# A nanobody against the ribonuclease P protein component

The target is the ribonuclease P protein component from Chloroflexota.

Target sequence: MERHKKRQLRQEALAAGPRGFNMISLRNRADFERVRRTGRSWTHPFAVLVAGANNLPHSRFGFVASRQVGNAVVRNRSKRVLRAAVRATITQVPAGWDVILIARNGLRQRGLAEALVALRHLLRAAALRQPSAAAGA

Starting nanobody, numbered sequentially like the target: QLQLVESGGGLVQAGGSLRLSCTASGSADFMKWFRQGPGKEREFVAVIRVSNGGTYYVDSVKGRFTISRDNAKNTLYLQMNSLKSEDTAVYYCAAQRGVSGIFKQYWGKGTRVTVSS

Structure prediction before any mutation:
């Protein structure tokens, strides 16, 4: 991947994010693929949360919408709703994780309130069901 | 339970400096500062990862604020320089403890910082 394309993609992701605080984006395809391959996942009718530990002092976030959610406009709205939900719960989001949120069809035509309920449920489930050993044993 | 006690808040003129402290009753994996300004939501300020000392700051405080930690005293600091009126807020210490894969975050009661012009 060319360096200026990588930099431009990162800048676009930051500009699209709510405030650019704890909402640092996952920057490249390799990080996305690693988290999807090796992370743990939790499912809700509105979204899937996939998470893997990182070695950073902060968390990074990626937002995906499946093609079943709709056309590009609908998918972008669904991702924007999930970004807003993460921003609204930033005090509850743990540091040290790479997190992908995948919008599902159930999120169509729904707003921030429904996304917040789903996200809070997913974050609680992730915390309560992770392996007992710190780095996974 | 992990207890966090902040101190060091007060009234300071714009351009001035202030150092906040937060004493923790036990260990944590991450220690953090948040703040809540008048009429605003609580927002992230800075974090330190205890295991390696890595730090991260919100853009609005980079270059002005420094988060640090004294391992022996289990104390977190926030050195705030070049203070602006928009830095006026209640500052909260938070600690994230990863126990058996559970994400627990603990909060202090906060310390008030007022920056006058």
């Amino acid at each position: 991947m060319e360096r200026h394309k990588k930099r431009q993609l990162r800048q676009e992701a930051l500009a699209a994010g709510p405030r650019g605080f704890n909402m640092i984006s996952l920057r490249n395809r390799a990080d996305f693929e690693r988290v999807r391959r090796t992370g743990r996942s939790w499912t809700h009718p509105f979204a899937v949360l996939v998470a893997g530990a990182n070695n950073l002092p902060h968390s990074r976030f990626g937002f995906v919408a499946s093609r079943q959610v709709g056309n590009a406009v609908v998918r972008n709205r669904s991702k924007r709703v999930l970004r807003a939900a993460v921003r609204a719960t930033i005090t509850q989001v743990p540091a040290g994780w790479d997190v992908i949120l995948i919008a599902r069809n159930g999120l169509r035509q729904r707003g921030l309130a429904e996304a917040l309920v789903a996200l809070r449920h997913l974050l609680r489930a992730a915390a309560l069901r992770q392996p007992s050993a710190a780095a996974g044993a | 339970q992990l207890q966090l006690v902040e101190s060091g808040g007060g009234l300071v003129q714009a351009g001035g400096s202030l150092r906040l402290s937060c004493t923790a009753s036990g260990s944590a994996d991450f220690m953090k500062w948040f703040r809540q300004g008048p009429g605003k939501e609580r927002e992230f300020v800075a974090v330190i990862r205890v295991s390696n000392g890595g730090t991260y700051y919100v853009d609005s405080v980079k270059g002005r604020f420094t988060i640090s930690r004294d391992n022996a005293k289990n104390t977190l600091y926030l050195q705030m320089n070049s203070l602006k009126s928009e830095d006026t807020a209640v500052y909260y210490c938070a600690a994230q403890r990863g126990v058996s894969g559970i994400f627990k975050q603990y909060w202090g009661k906060g310390t008030r910082v007022t920056v006058s012009s």

All structures and binding effects described here are computed predictions, not laboratory measurements.

## Two edges of the interface

Would valine in place of the binder's Thr55 likely compromise its hold on the target? Yes, the predicted hold is far weaker. Thr55 only grazes target Pro57, yet with valine no reliable pose emerges. The two side chains are similar in size, so the lost hydroxyl may support the binder's own structure, but the contacts don't explain the result.

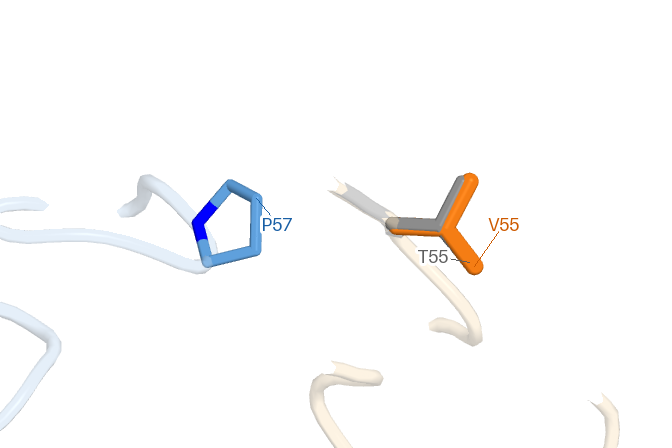
Valine (orange) in place of binder Thr55 (gray), overlaid on the earlier pose, with target Pro57 (blue). Throughout, dashed lines are the polar contacts of just the one model drawn; only those that persist from model to model count as bonds in the text.

Can you tell me if threonine in place of the binder's Ile102 compromises binding? It doesn't; predicted binding strengthens, and the change is kept. Both residues merely brush target Ala127, while elsewhere binder Tyr56 gains contact with target Pro57. A smaller, more polar side chain may suit a position with so little to pack against.

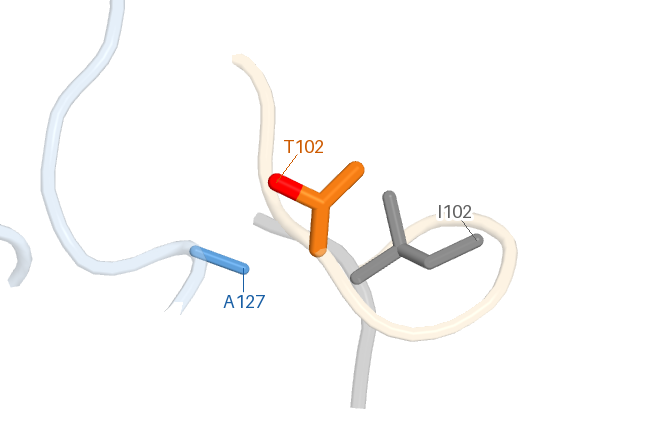
Threonine in place of binder Ile102, beside target Ala127.

## Around target Pro57 and Ala95

True or false: with leucine in place of Tyr56 and valine in place of Gln105, the binder holds less tightly than the best design so far? False; it is predicted to bind more tightly, and both changes carry forward. Leucine keeps the tyrosine's contacts with target Ile24 and His58 but loses Pro57. Valine rests against target Gln130, which the glutamine hardly reaches. That added packing may help, though neither change is tested alone.

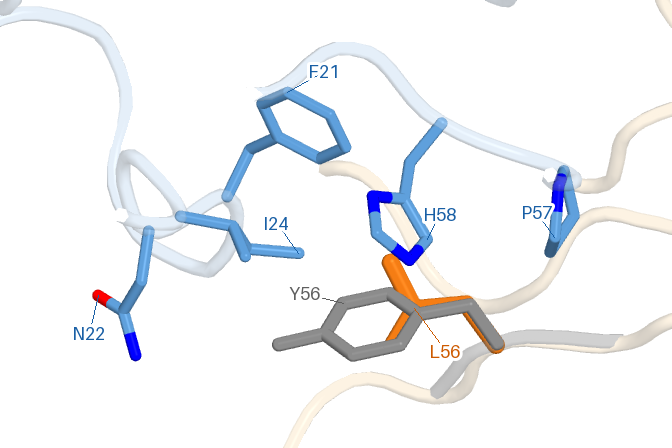
Leucine in place of binder Tyr56, with target Ile24, Pro57 and His58.

Would the variant with isoleucine in place of Phe30 and leucine in place of Gly54 bind less well than the best design so far? Yes, far less well in the prediction, which yields no dependable pose. The binder's Phe30 lies against target Pro57, Ala95 and Gly96, and its Gly54 skims that same proline. Losing the ring could cost packing, and leucine could crowd the loop; either might be responsible.

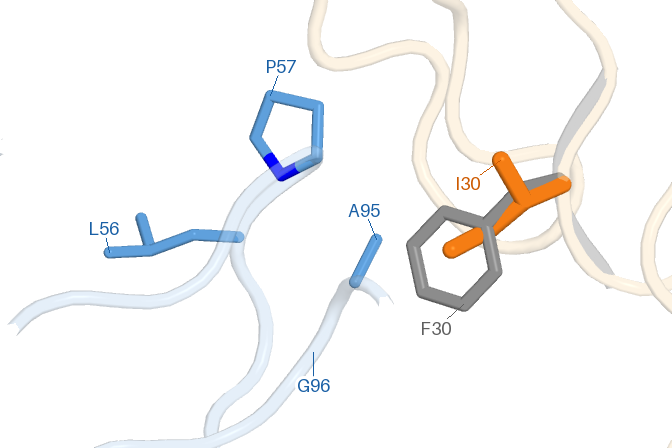
Isoleucine in place of binder Phe30, overlaid on the earlier pose, with target Pro57, Ala95 and Gly96.

Does giving the binder isoleucine in place of both Phe30 and Gly98 strengthen or weaken the complex? It weakens the modelled complex greatly. Ile30 keeps target Ala95 but loses Pro57 and Gly96, suggesting that a short, branched side chain cannot span the surface a flat ring covers. Binder position 98 has no lasting target contact before or after, although replacing its glycine could alter the loop.

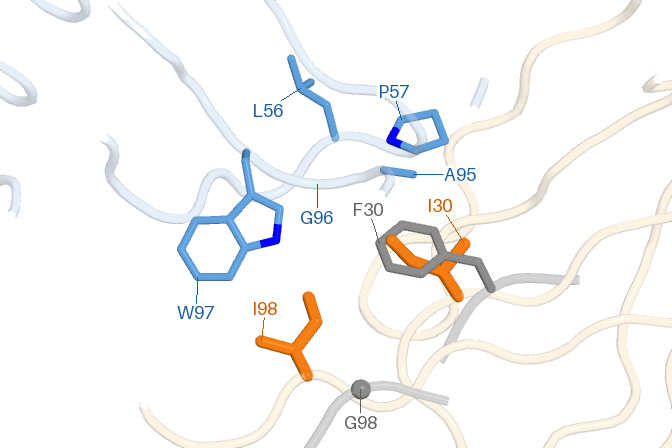
Isoleucine in place of binder Phe30 and Gly98, with target Pro57, Ala95 and Gly96.

Would aspartate in place of the binder's Gln96 likely loosen its grip? Yes, the expected loss is large. Gln96 packs against target Pro94 and Ala95 and hydrogen-bonds to the latter's backbone, whereas the variant cannot be placed with confidence. Aspartate is shorter, negatively charged and lacks the amide's hydrogen-bond donor, so it probably cannot do the same job.

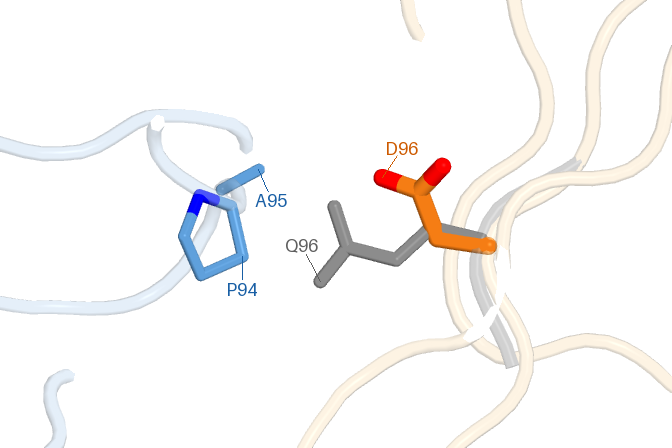
Aspartate in place of binder Gln96, overlaid on the earlier pose, with target Pro94 and Ala95.

Can you say whether histidine in place of Phe30, with tyrosine in place of Arg49, compromises the nanobody's binding? Yes, predicted binding is badly compromised, and no clear pose remains. Arg49 hydrogen-bonds to the backbone of target Asn54 and Leu56 and lies along Asn55, Leu56 and Pro57. Tyrosine is unlikely to reproduce those bonds, but histidine also makes the ring at binder position 30 smaller and more polar, so the blame cannot be assigned.

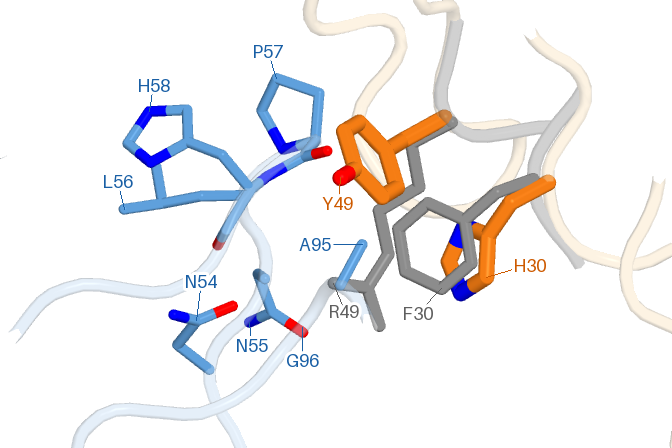
Histidine in place of binder Phe30 and tyrosine in place of Arg49, overlaid on the earlier pose, with target Asn54 through His58, Ala95 and Gly96.

True or false: the variant with tyrosine in place of binder Leu56 and serine in place of Gly98 binds less tightly than the best design so far? False; computed binding is tighter, and both changes stay. The returning tyrosine regains target Pro57 while keeping Ile24 and His58. Serine, like glycine, makes no steady target contact. Swaps in both directions at binder position 56 have now accompanied gains, each with a second change, so these variants don't establish which residue is preferable.

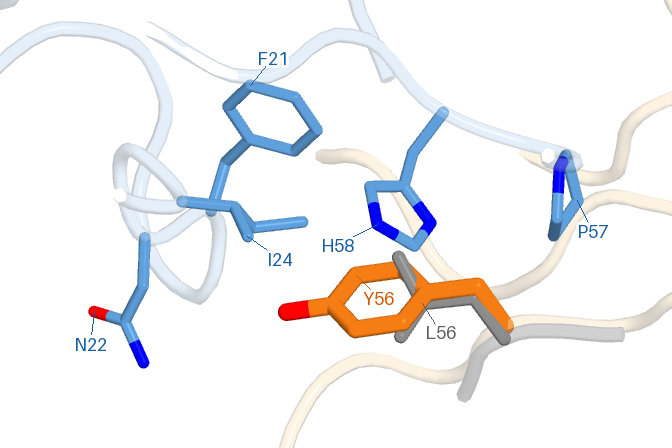
Tyrosine in place of binder Leu56, with target Ile24, Pro57 and His58.

Does phenylalanine in place of the binder's Gly54 strengthen or weaken the complex? It is predicted to weaken it severely, leaving the pose unresolved. Glycine makes only glancing contact with target Pro57, so its value may lie in its small size or the backbone shapes it permits. That reading also fits the earlier variant carrying leucine here.

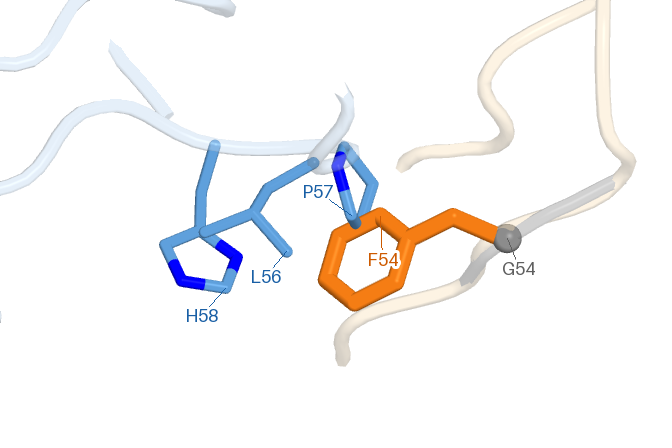
Phenylalanine in place of binder Gly54, overlaid on the earlier pose, with target Leu56, Pro57 and His58.

## The target's C-terminal tail and neighboring loops

Would tyrosine in place of the binder's Thr102 likely compromise its hold? Yes, and by a wide predicted margin. Where threonine brushes target Ala127, tyrosine settles against Pro131. Meanwhile, binder Lys32 loses its hydrogen bond to the backbone of target Ala135, and binder Phe44 and Trp107 lose target Ala137 and Ala134, respectively. The large ring seems to gain its contact at the cost of shifting the tail.

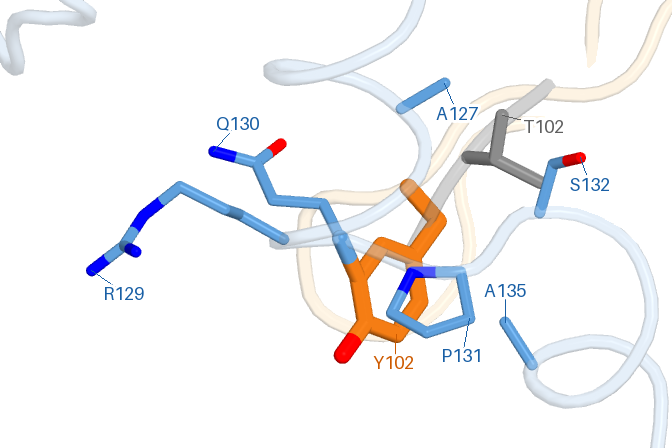
Tyrosine in place of binder Thr102, with target Ala127, Pro131 and Ala135.

Can you tell me if binding suffers when the binder has histidine in place of Phe30 and isoleucine in place of Val105? Yes, modelled binding suffers greatly. Histidine keeps target Pro57 and Ala95 and adds a hydrogen bond to the backbone of target Leu56, but loses Gly96. Isoleucine meets target Gln130, whereas valine now sits against Ala134 in the best design so far. Either change could be costly, and the new hydrogen bond evidently doesn't compensate.

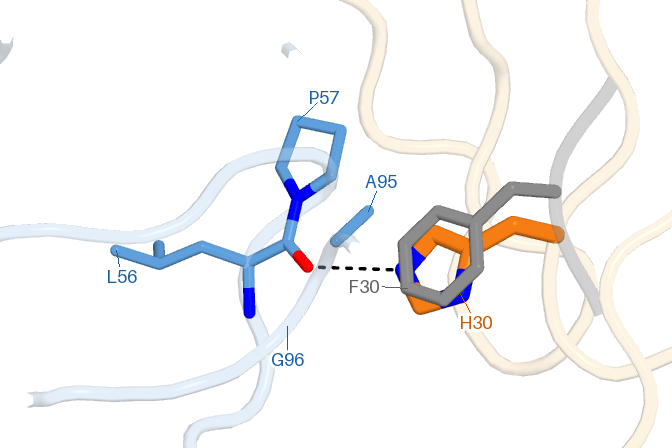
Histidine in place of binder Phe30, with target Leu56, Pro57, Ala95 and Gly96.

Would the variant with histidine in place of Lys32 bind less well than the best design so far? Yes, it is expected to bind far less well, with no trustworthy pose. The binder's lysine hydrogen-bonds to the backbone of target Ala134 and Ala135. Its long, flexible chain ends in a charged donor suited to backbone carbonyls, which the shorter histidine probably cannot reach as well.

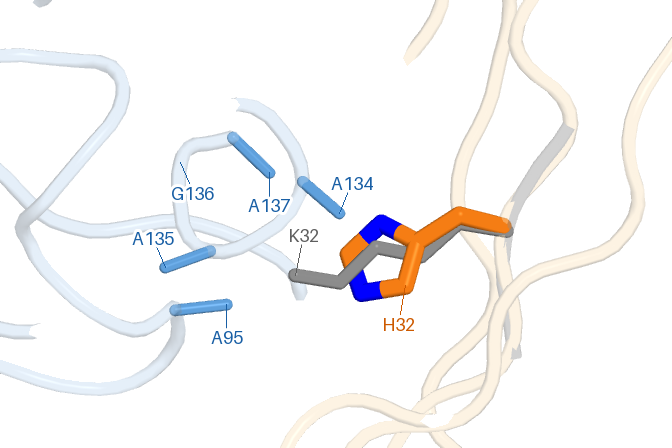
Histidine in place of binder Lys32, overlaid on the earlier pose, with target Ala134 through Ala137.

Do tyrosine in place of Arg49 and phenylalanine in place of Tyr56 strengthen or weaken the binder's complex with the target? They weaken it sharply in the prediction, and no convincing arrangement appears. The changes remove the arginine that bonds to the backbone of target Asn54 and Leu56, and the hydroxyl from the ring lying against target Ile24, Pro57 and His58. Both variants with Tyr49 fare poorly, which casts suspicion on it without isolating it.

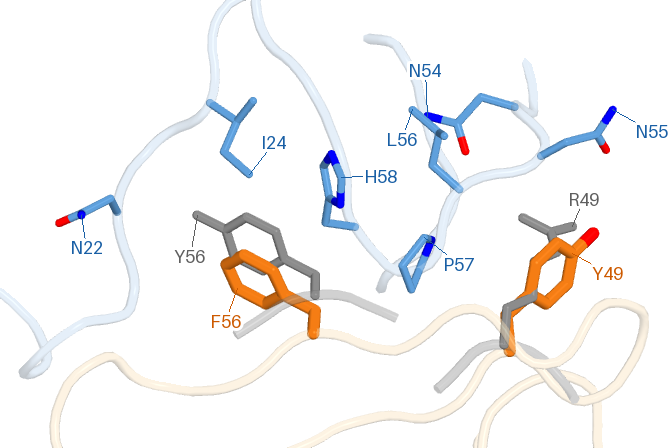
Tyrosine in place of binder Arg49 and phenylalanine in place of Tyr56, overlaid on the earlier pose, with target Ile24 and Asn54 through His58.

Would a binder with isoleucine in place of Phe30 and glycine in place of Phe103 hold less well than the best design so far? Yes, its computed hold is far weaker, and its placement uncertain. Phe103 nestles among target Pro94, Leu128, Arg129, Gln130 and Ala135, where glycine would presumably leave a gap. Its share of the loss is unknown, since the ring at binder position 30 goes too.

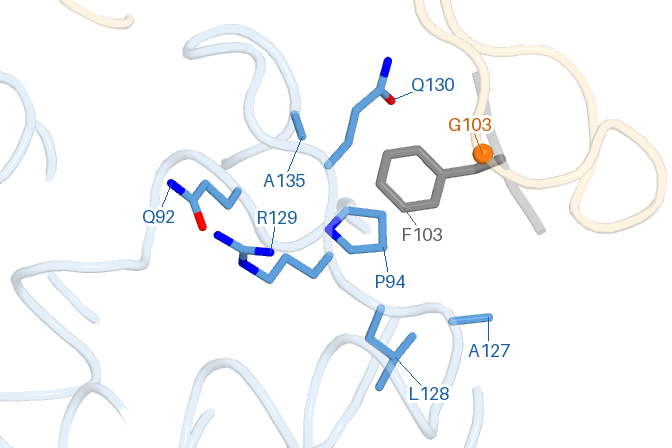
Glycine in place of binder Phe103, overlaid on the earlier pose, with target Pro94, Leu128, Arg129, Gln130 and Ala135.

Does methionine in place of the binder's Phe30 strengthen or weaken the complex? It greatly weakens the predicted complex, which has no well-defined pose. Here the ring covering target Pro57, Ala95 and Gly96 is the only thing changed. Methionine is also hydrophobic, so the flat, rigid shape of phenylalanine probably matters as well.

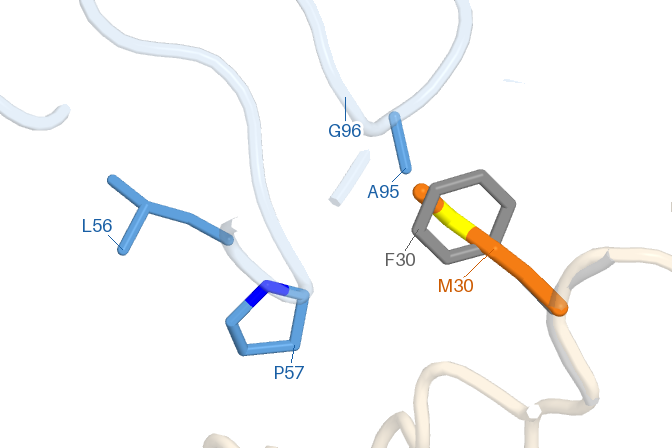
Methionine in place of binder Phe30, overlaid on the earlier pose, with target Pro57, Ala95 and Gly96.

## The whole interface

The best design overall has serine in place of Gly98, threonine in place of Ile102 and valine in place of Gln105, with tyrosine back at position 56. It is predicted to bind far better than the starting nanobody, and its interface is modelled with confidence.

Its sequence: QLQLVESGGGLVQAGGSLRLSCTASGSADFMKWFRQGPGKEREFVAVIRVSNGGTYYVDSVKGRFTISRDNAKNTLYLQMNSLKSEDTAVYYCAAQRSVSGTFKVYWGKGTRVTVSS

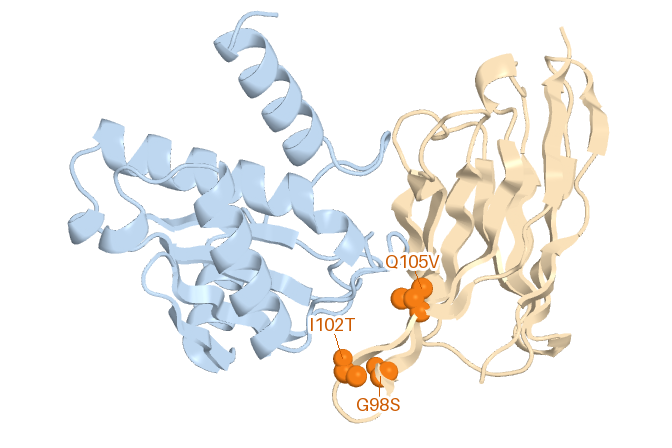
The final complex, with the target pale blue, the binder pale orange and the side chains that differ from the start as orange spheres.

What does this target want from a binder? It presents mostly loops, and the predictions favor covering them with rings while hydrogen-bonding to their backbone. Single changes support phenylalanine at binder position 30, across target Pro57 and Ala95; glutamine at 96, bonding to target Ala95; and lysine at 32, holding the target's tail. Evidence from paired changes, which is less certain, supports a long donor such as Arg49, a large ring such as Phe103 and a compact Val105. Binder position 56 accommodates tyrosine or leucine against target Ile24 and His58.

At the binder's edges, the predictions favor keeping Gly54 and Thr55 and placing a small, polar threonine at 102. They argue against adding bulk at 54 or 102, shortening the side chains that reach the target's backbone, or giving up the phenyl ring at 30.